# Interface edits in a minibinder against YtzH-like protein

Target, YtzH-like protein: MPLTSKDQLHILYDLLSEQSEVCQGSISECQQIQRLVHSLLSKEDVTNKEVLDLLPDIYHYGRQGELAEDLSQHISNHTTHLQQWTNSIQASNDS

Starting minibinder: LSHVKTLEEKIDYMYKLLDDIEKEVRGSKRMMKEAKKARKDLDDFKNGKISLKEFIRLAKRFSRKLLNFLGYSHPLSADMYHLVRLFEQ

Folding the sequences together gives this model.
Amino acid sequence: MPLTSKDQLHILYDLLSEQSEVCQGSISECQQIQRLVHSLLSKEDVTNKEVLDLLPDIYHYGRQGELAEDLSQHISNHTTHLQQWTNSIQASNDS
Amino acid sequence: LSHVKTLEEKIDYMYKLLDDIEKEVRGSKRMMKEAKKARKDLDDFKNGKISLKEFIRLAKRFSRKLLNFLGYSHPLSADMYHLVRLFEQ
Repeated sequence: MPLTSKDQLHILYDLLSEQSEVCQGSISECQQIQRLVHSLLSKEDVTNKEVLDLLPDIYHYGRQGELAEDLSQHISNHTTHLQQWTNSIQASNDS
Repeated sequence: LSHVKTLEEKIDYMYKLLDDIEKEVRGSKRMMKEAKKARKDLDDFKNGKISLKEFIRLAKRFSRKLLNFLGYSHPLSADMYHLVRLFEQ
């Protein structure tokens, strides 16, 4: 059974939540964030405007993490953003 | 179509799914290592060495790595994702 946009948002939520919680990650995870955002935007079935407006910012976060010299520091610098983003994603995925 | 699966049934299905995954990722030493770790995590959970919460955390990490390797459309990666979700419920 293929993964829906709701499934992909849930995966994105888990990924960002874990990075925020442990302030650690990998380049592969940053690339996965970018791929998830790209997929969600191209599907055009994410209807929550607040989440849609955040996706480009989340993509940029993933891109900068991929290029970061110190990924753990990059994540630590974004803890507030990560919490805001994950809260918005969770609220959207409740429906 | 739908039915309630017991914890024992979920564990049995995950072992079977890991067998199929190991066959599929045999060409990658990295993914074989990840699949064997996921099997050990399942063993530890079954034997009470780690909690359900910790097992779900580890299983989600494996599921994400599998999705990256096989792709989001591959039936094994999709099935593993959905099975981990069933443990969460």

All structures and binding effects described here are computed predictions, not experimental measurements.

## Helix 3 and the adjoining loop

Consider first L67W with D79W. The pair is predicted to weaken binding greatly, so the starting design remains the incumbent. Binder Leu67, in helix 3, rests against target Leu3, while binder Asp79, in helix 4, only grazes target Met1. The mutant cannot be placed reliably on the target, perhaps because one or both indole rings crowd the interface.

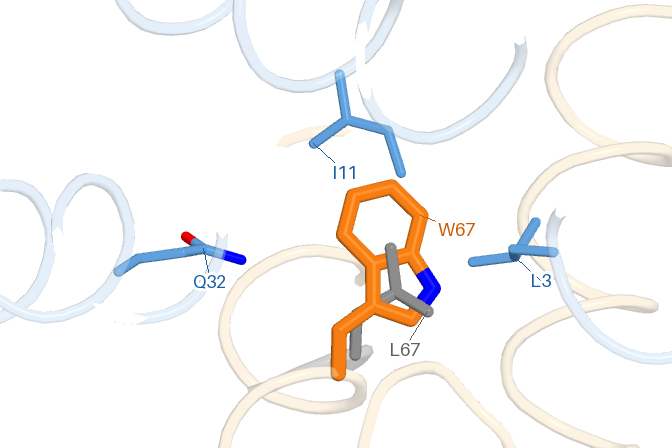
L67W near target Leu3, Ile11 and Gln32, with the old side chain gray, the new one orange and target residues blue. Each close-up shows one of several predicted models, with close polar atoms joined by dashes; the discussion ignores those that don't recur across predictions.

In the model, N68D with L70F appears to leave binding about the same, and neither edit is kept. Binder Asn68 hydrogen-bonds to target Gln32 and Arg35. Aspartate forms a salt bridge with Arg35 instead, but both it and binder Tyr72 lack hydrogen bonds to Gln32, so gains and losses may cancel. Position 70 makes no lasting contact either way.

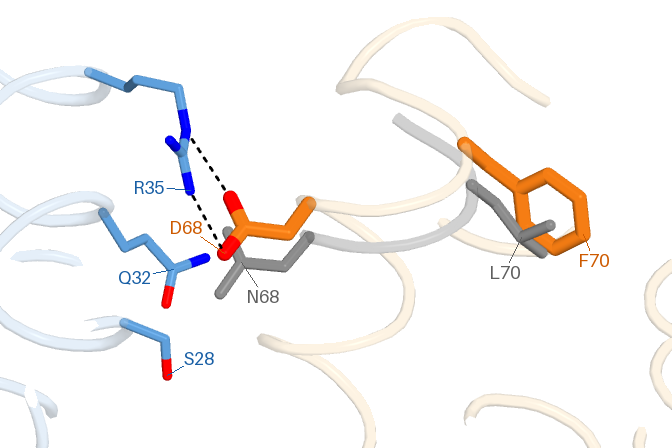
N68D and L70F with target Ser28, Gln32 and Arg35.

The predicted affinity of the R61Y, Y72F, Y81Q and E88K mutant comes out far behind the incumbent's. The edits remove the charge that pairs binder Arg61 with target Glu18, the Tyr72 hydroxyl that bonds to target Gln32, and the Tyr81 ring that covers target Leu3, Asp7 and Ile11. Binder Glu88 is peripheral. No dependable complex emerges, and no single edit can be blamed.

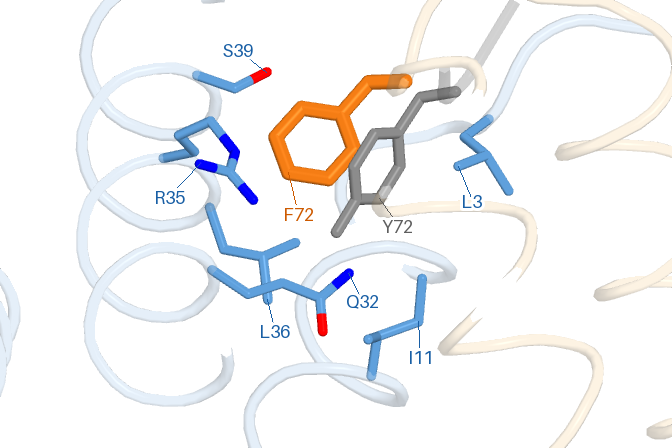
Y72F among target residues including Leu3, Gln32, Arg35 and Leu36.

The model suggests that N68Q with A78T leaves affinity much higher than before, and this mutant becomes the incumbent. Binder Thr78 keeps alanine's contact with target Leu3 and adds a hydrogen bond to the backbone of target Met1. Gln68 still lies against target Gln32, though without asparagine's hydrogen bonds, and binder Tyr72 gains contact with target Arg35. The new hydroxyl may anchor the target's N-terminus, but either edit could contribute.

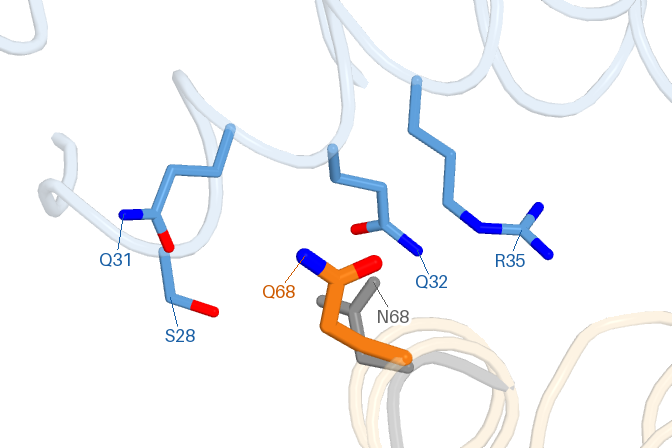
N68Q beside target Ser28, Gln31, Gln32 and Arg35.

Next come Q68D and T78A, which are predicted to hurt binding severely and are discarded. Binder Asp68 again pairs with target Arg35, but the bond to target Met1 disappears, as does the contact between binder Tyr72 and Arg35. The salt bridge apparently cannot replace what glutamine and threonine supply together.

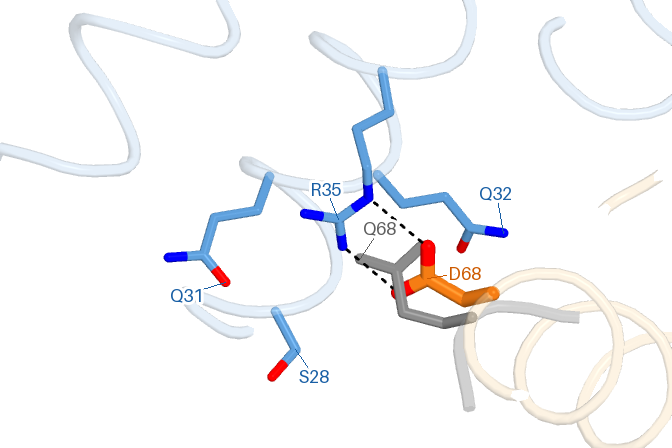
Q68D beside target Ser28, Gln31, Gln32 and Arg35.

As modelled, R61H with L67V makes the binder far worse at holding the target, and the incumbent stands. Binder His61 offers target Glu18 a hydrogen bond in place of a salt bridge, while the shorter Val67 reaches target Leu3 but no longer Ile11. Binder Tyr72 trades interactions with target Gln32 and Arg35 for new ones with Leu3 and Gln8. Lost charge and reduced reach are both plausible causes.

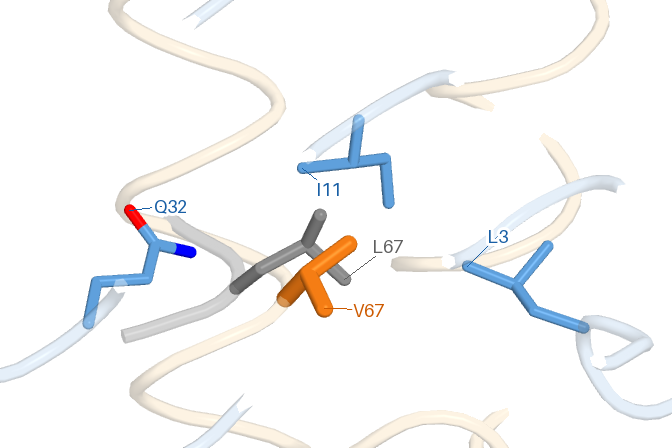
L67V with target Leu3, Ile11 and Gln32.

Set against the incumbent, the L67R and Y72T mutant falls far behind in computed affinity and is dropped. Its binding mode is unresolved. Arginine probably brings charge into the nonpolar patch at target Leu3 and Ile11, and threonine seems too small to span target Leu3, Gln32, Arg35 and Leu36 as tyrosine does.

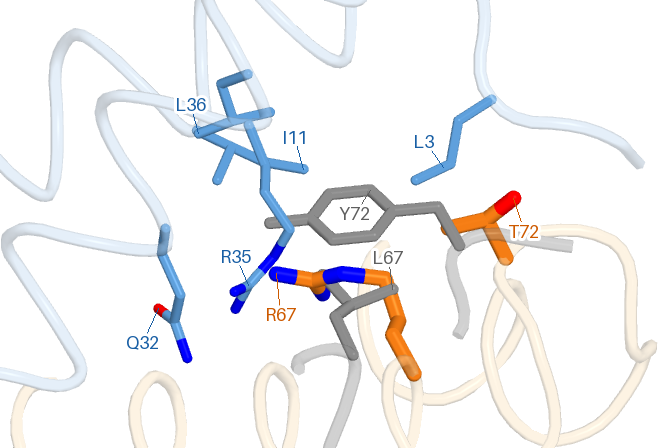
Y72T and L67R with target Leu3, Ile11, Gln32, Arg35 and Leu36.

## The face formed by helices 3 and 4

The model indicates that R64M with R85P leaves affinity far lower, so neither edit is retained. Binder Arg64 lays its aliphatic stem over target Ile11 and Leu15 and pairs its tip with Glu18, whereas methionine has no charge. Proline may distort helix 4 where Arg85 meets target His10. These are inferences, since no convincing bound structure results.

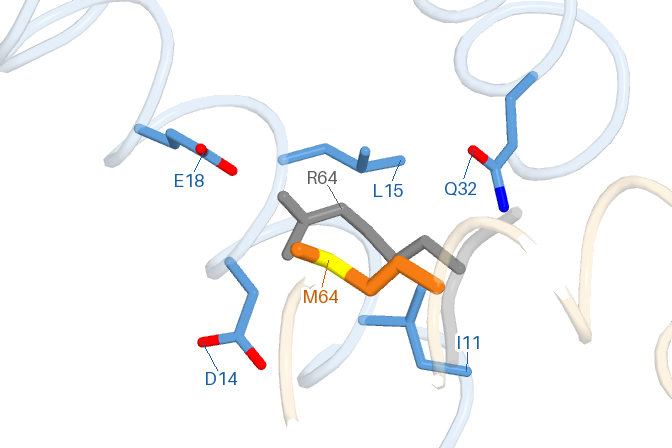
R64M with target Ile11, Asp14, Leu15, Glu18 and Gln32.

Consider Y81M with R85V. The pair is expected to weaken binding and is set aside. Binder Val85 still touches target His10, but Met81 loses tyrosine's contact with target Leu3 and its hydrogen bond to the Asp7 backbone. Binder Leu67 and His82 also lose contact with Leu3, suggesting that poorer coverage of this leucine outweighs new hydrogen bonds elsewhere.

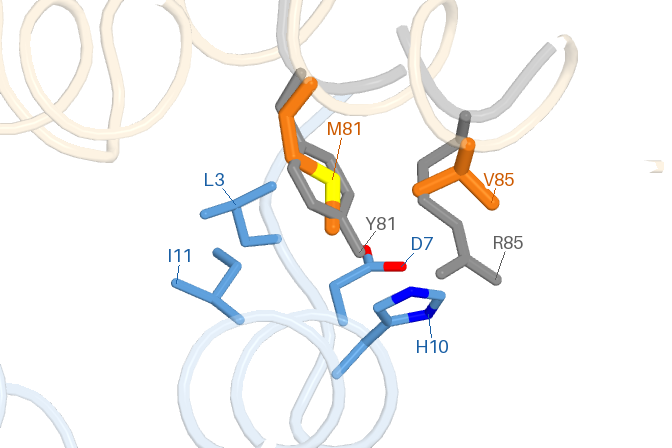
Y81M and R85V with target Leu3, Asp7, His10 and Ile11.

In the model, L52K with L83I appears to improve binding, and both edits are carried forward. Neither position, in helices 3 and 4 respectively, has sustained contact with the target before or after. New hydrogen bonds join binder Gln68 to the backbone of target Ser28 and binder Tyr81 to target Asp7, so the effect may be indirect.

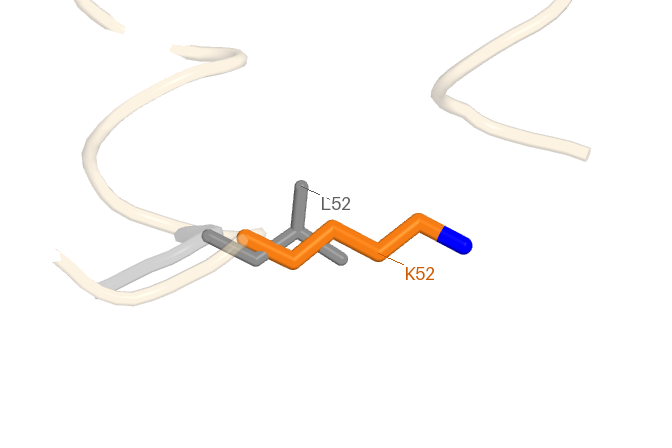
L52K, with no target residue close enough to be drawn.

The computed affinity of the R57K, G71Y, T78L and Y81K mutant trails far behind, leaving the incumbent in place. No trustworthy docking is found. Binder Lys57 conserves the charge facing target Glu18, but Leu78 lacks the hydroxyl that bonds to target Met1, and Lys81 lacks the ring that covers target Leu3 and Ile11. Replacing Gly71, which skims target Arg35, might also strain the binder's loop.

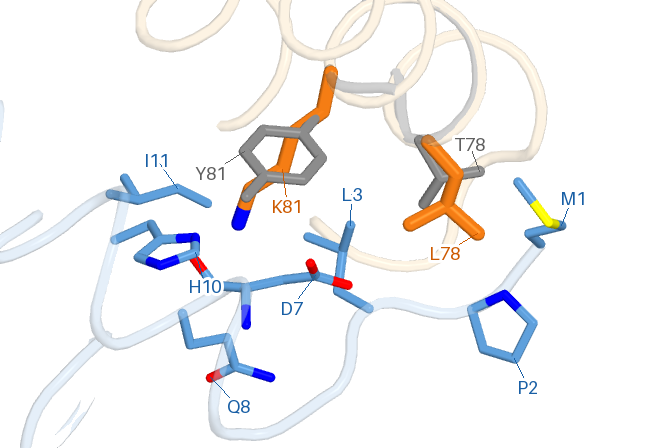
Y81K and T78L laid onto the earlier design's pose, near target Met1, Leu3, Asp7 and Ile11.

The model suggests that K60M with R64Y lowers affinity, and the pair is not adopted. Binder Met60 gives up a salt bridge with target Asp14, and Tyr64 gives up one with target Glu18. Tyrosine preserves the packing against target Ile11 and Leu15 and hydrogen-bonds to Asp14, yet this acidic stretch appears to prefer positive partners.

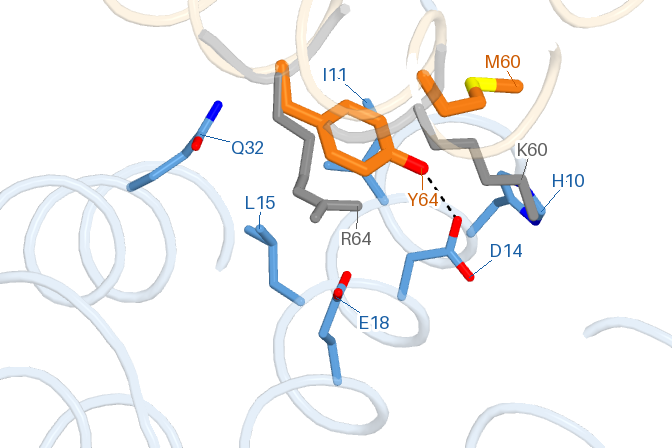
R64Y and K60M with target residues including Ile11, Asp14, Leu15 and Glu18.

## Around the target's N-terminus and first helix

Next come L67I, T78V, Y81F and H82E, which together are predicted to hurt binding and are not kept. Binder Ile67, Val78 and Phe81 all maintain contact with target Leu3. However, positions 78 and 82 lose their hydrogen bonds to target Met1, and position 81 loses its bonding to target Asp7. Nonpolar fit alone seems an incomplete substitute.

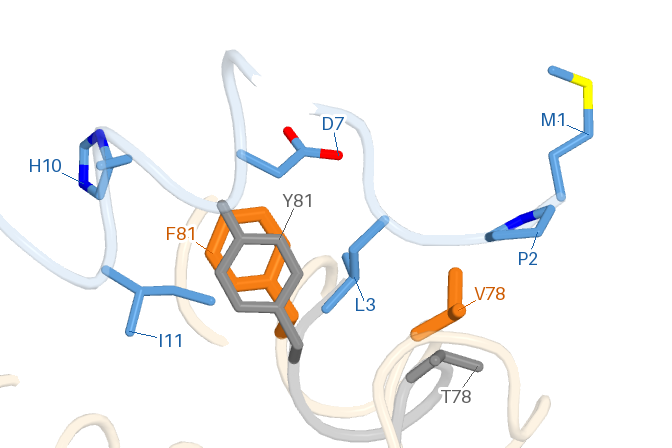
Y81F and T78V with target Met1, Pro2, Leu3, Asp7, His10 and Ile11.

As modelled, V25I, K37E, D79N and V84I leave the binder better at engaging the target, and this mutant becomes the incumbent. Binder Asn79 just brushes target Met1, while positions 25, 37 and 84, in helices 1, 2 and 4, form no persistent contacts with the target. A salt bridge from binder Arg85 to target Asp7 is actually lost, so the contacts do not explain the gain.

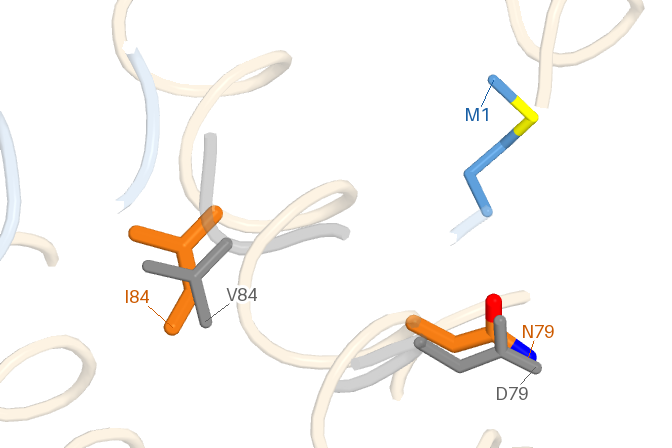
D79N and V84I with target Met1.

In predicted affinity, the R64S and Y81K mutant comes out far behind the incumbent and is rejected. It has no well-defined placement. Both original side chains cover target Ile11; serine is probably too short to reach it or target Glu18, and lysine cannot reproduce a flat aromatic surface.

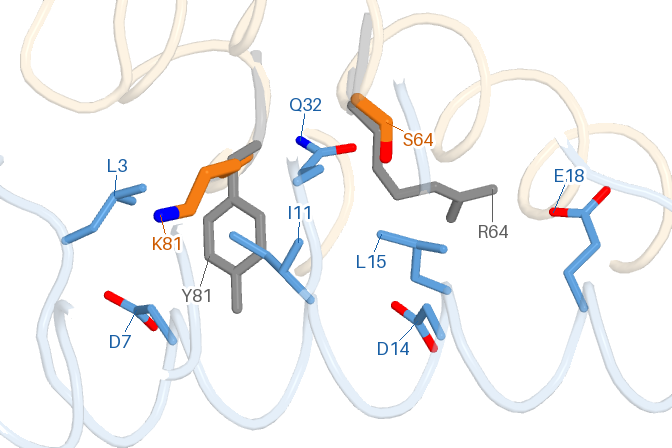
R64S and Y81K laid onto the earlier design's pose, near target Leu3, Asp7, Ile11, Leu15 and Glu18.

The model indicates that L67T with R85S leaves affinity much lower, and the incumbent is unchanged. Binder Leu67 now only skirts target Leu3, Ile11 and Gln32, while Arg85 leans on target His10. Two small polar replacements may leave gaps, although the mutant's bound geometry is too uncertain to confirm this.

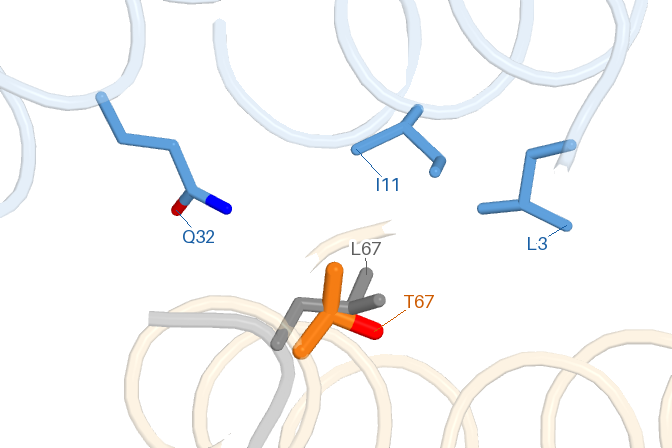
L67T with target Leu3, Ile11 and Gln32.

Consider T78V with N79E. These edits are predicted to weaken binding and are not retained. Binder Val78 resembles threonine in shape and still meets target Leu3, but loses the hydrogen bond to target Met1. Glu79 loses asparagine's faint contact with Met1. The missing hydroxyl is a likely cause, though the restored negative charge could also matter.

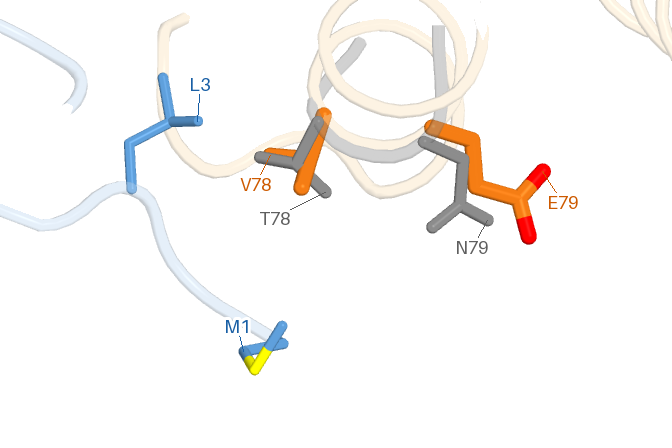
T78V and N79E with target Met1 and Leu3.

## The interface as a whole

The best design carries V25I, K37E, L52K, N68Q, A78T, D79N, L83I and V84I. It is predicted to bind far better than the starting design, through a confidently modelled interface.

Final sequence: LSHVKTLEEKIDYMYKLLDDIEKEIRGSKRMMKEAKEARKDLDDFKNGKISKKEFIRLAKRFSRKLLQFLGYSHPLSTNMYHIIRLFEQ

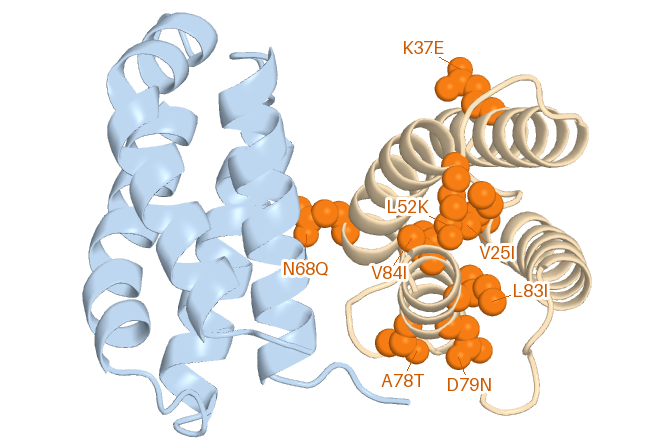
The final complex, with the target pale blue, the binder pale orange and side chains that differ from the start as orange spheres.

The predictions favor positive side chains on binder helix 3: Lys60 opposite target Asp14, and Arg57, Arg61 and Arg64 around target Glu18, with Arg64 also covering Ile11 and Leu15. They favor leucine at binder position 67, glutamine at 68 beside target Ser28 and Gln32, and tyrosine at 72 against target Gln32, Arg35 and Leu36.

On helix 4, they favor side chains that both pack and hydrogen-bond: Thr78 and His82 at the target's N-terminus, and Tyr81 across target Leu3, Asp7 and Ile11. Binder Arg85 completes this face against target His10.

The predictions disfavor neutralizing the basic patch, removing the hydroxyls at binder positions 72, 78 and 81, putting bulky, charged or β-branched residues at 67, and shortening Arg85. Because every mutant combines edits, these preferences at individual positions remain inferences.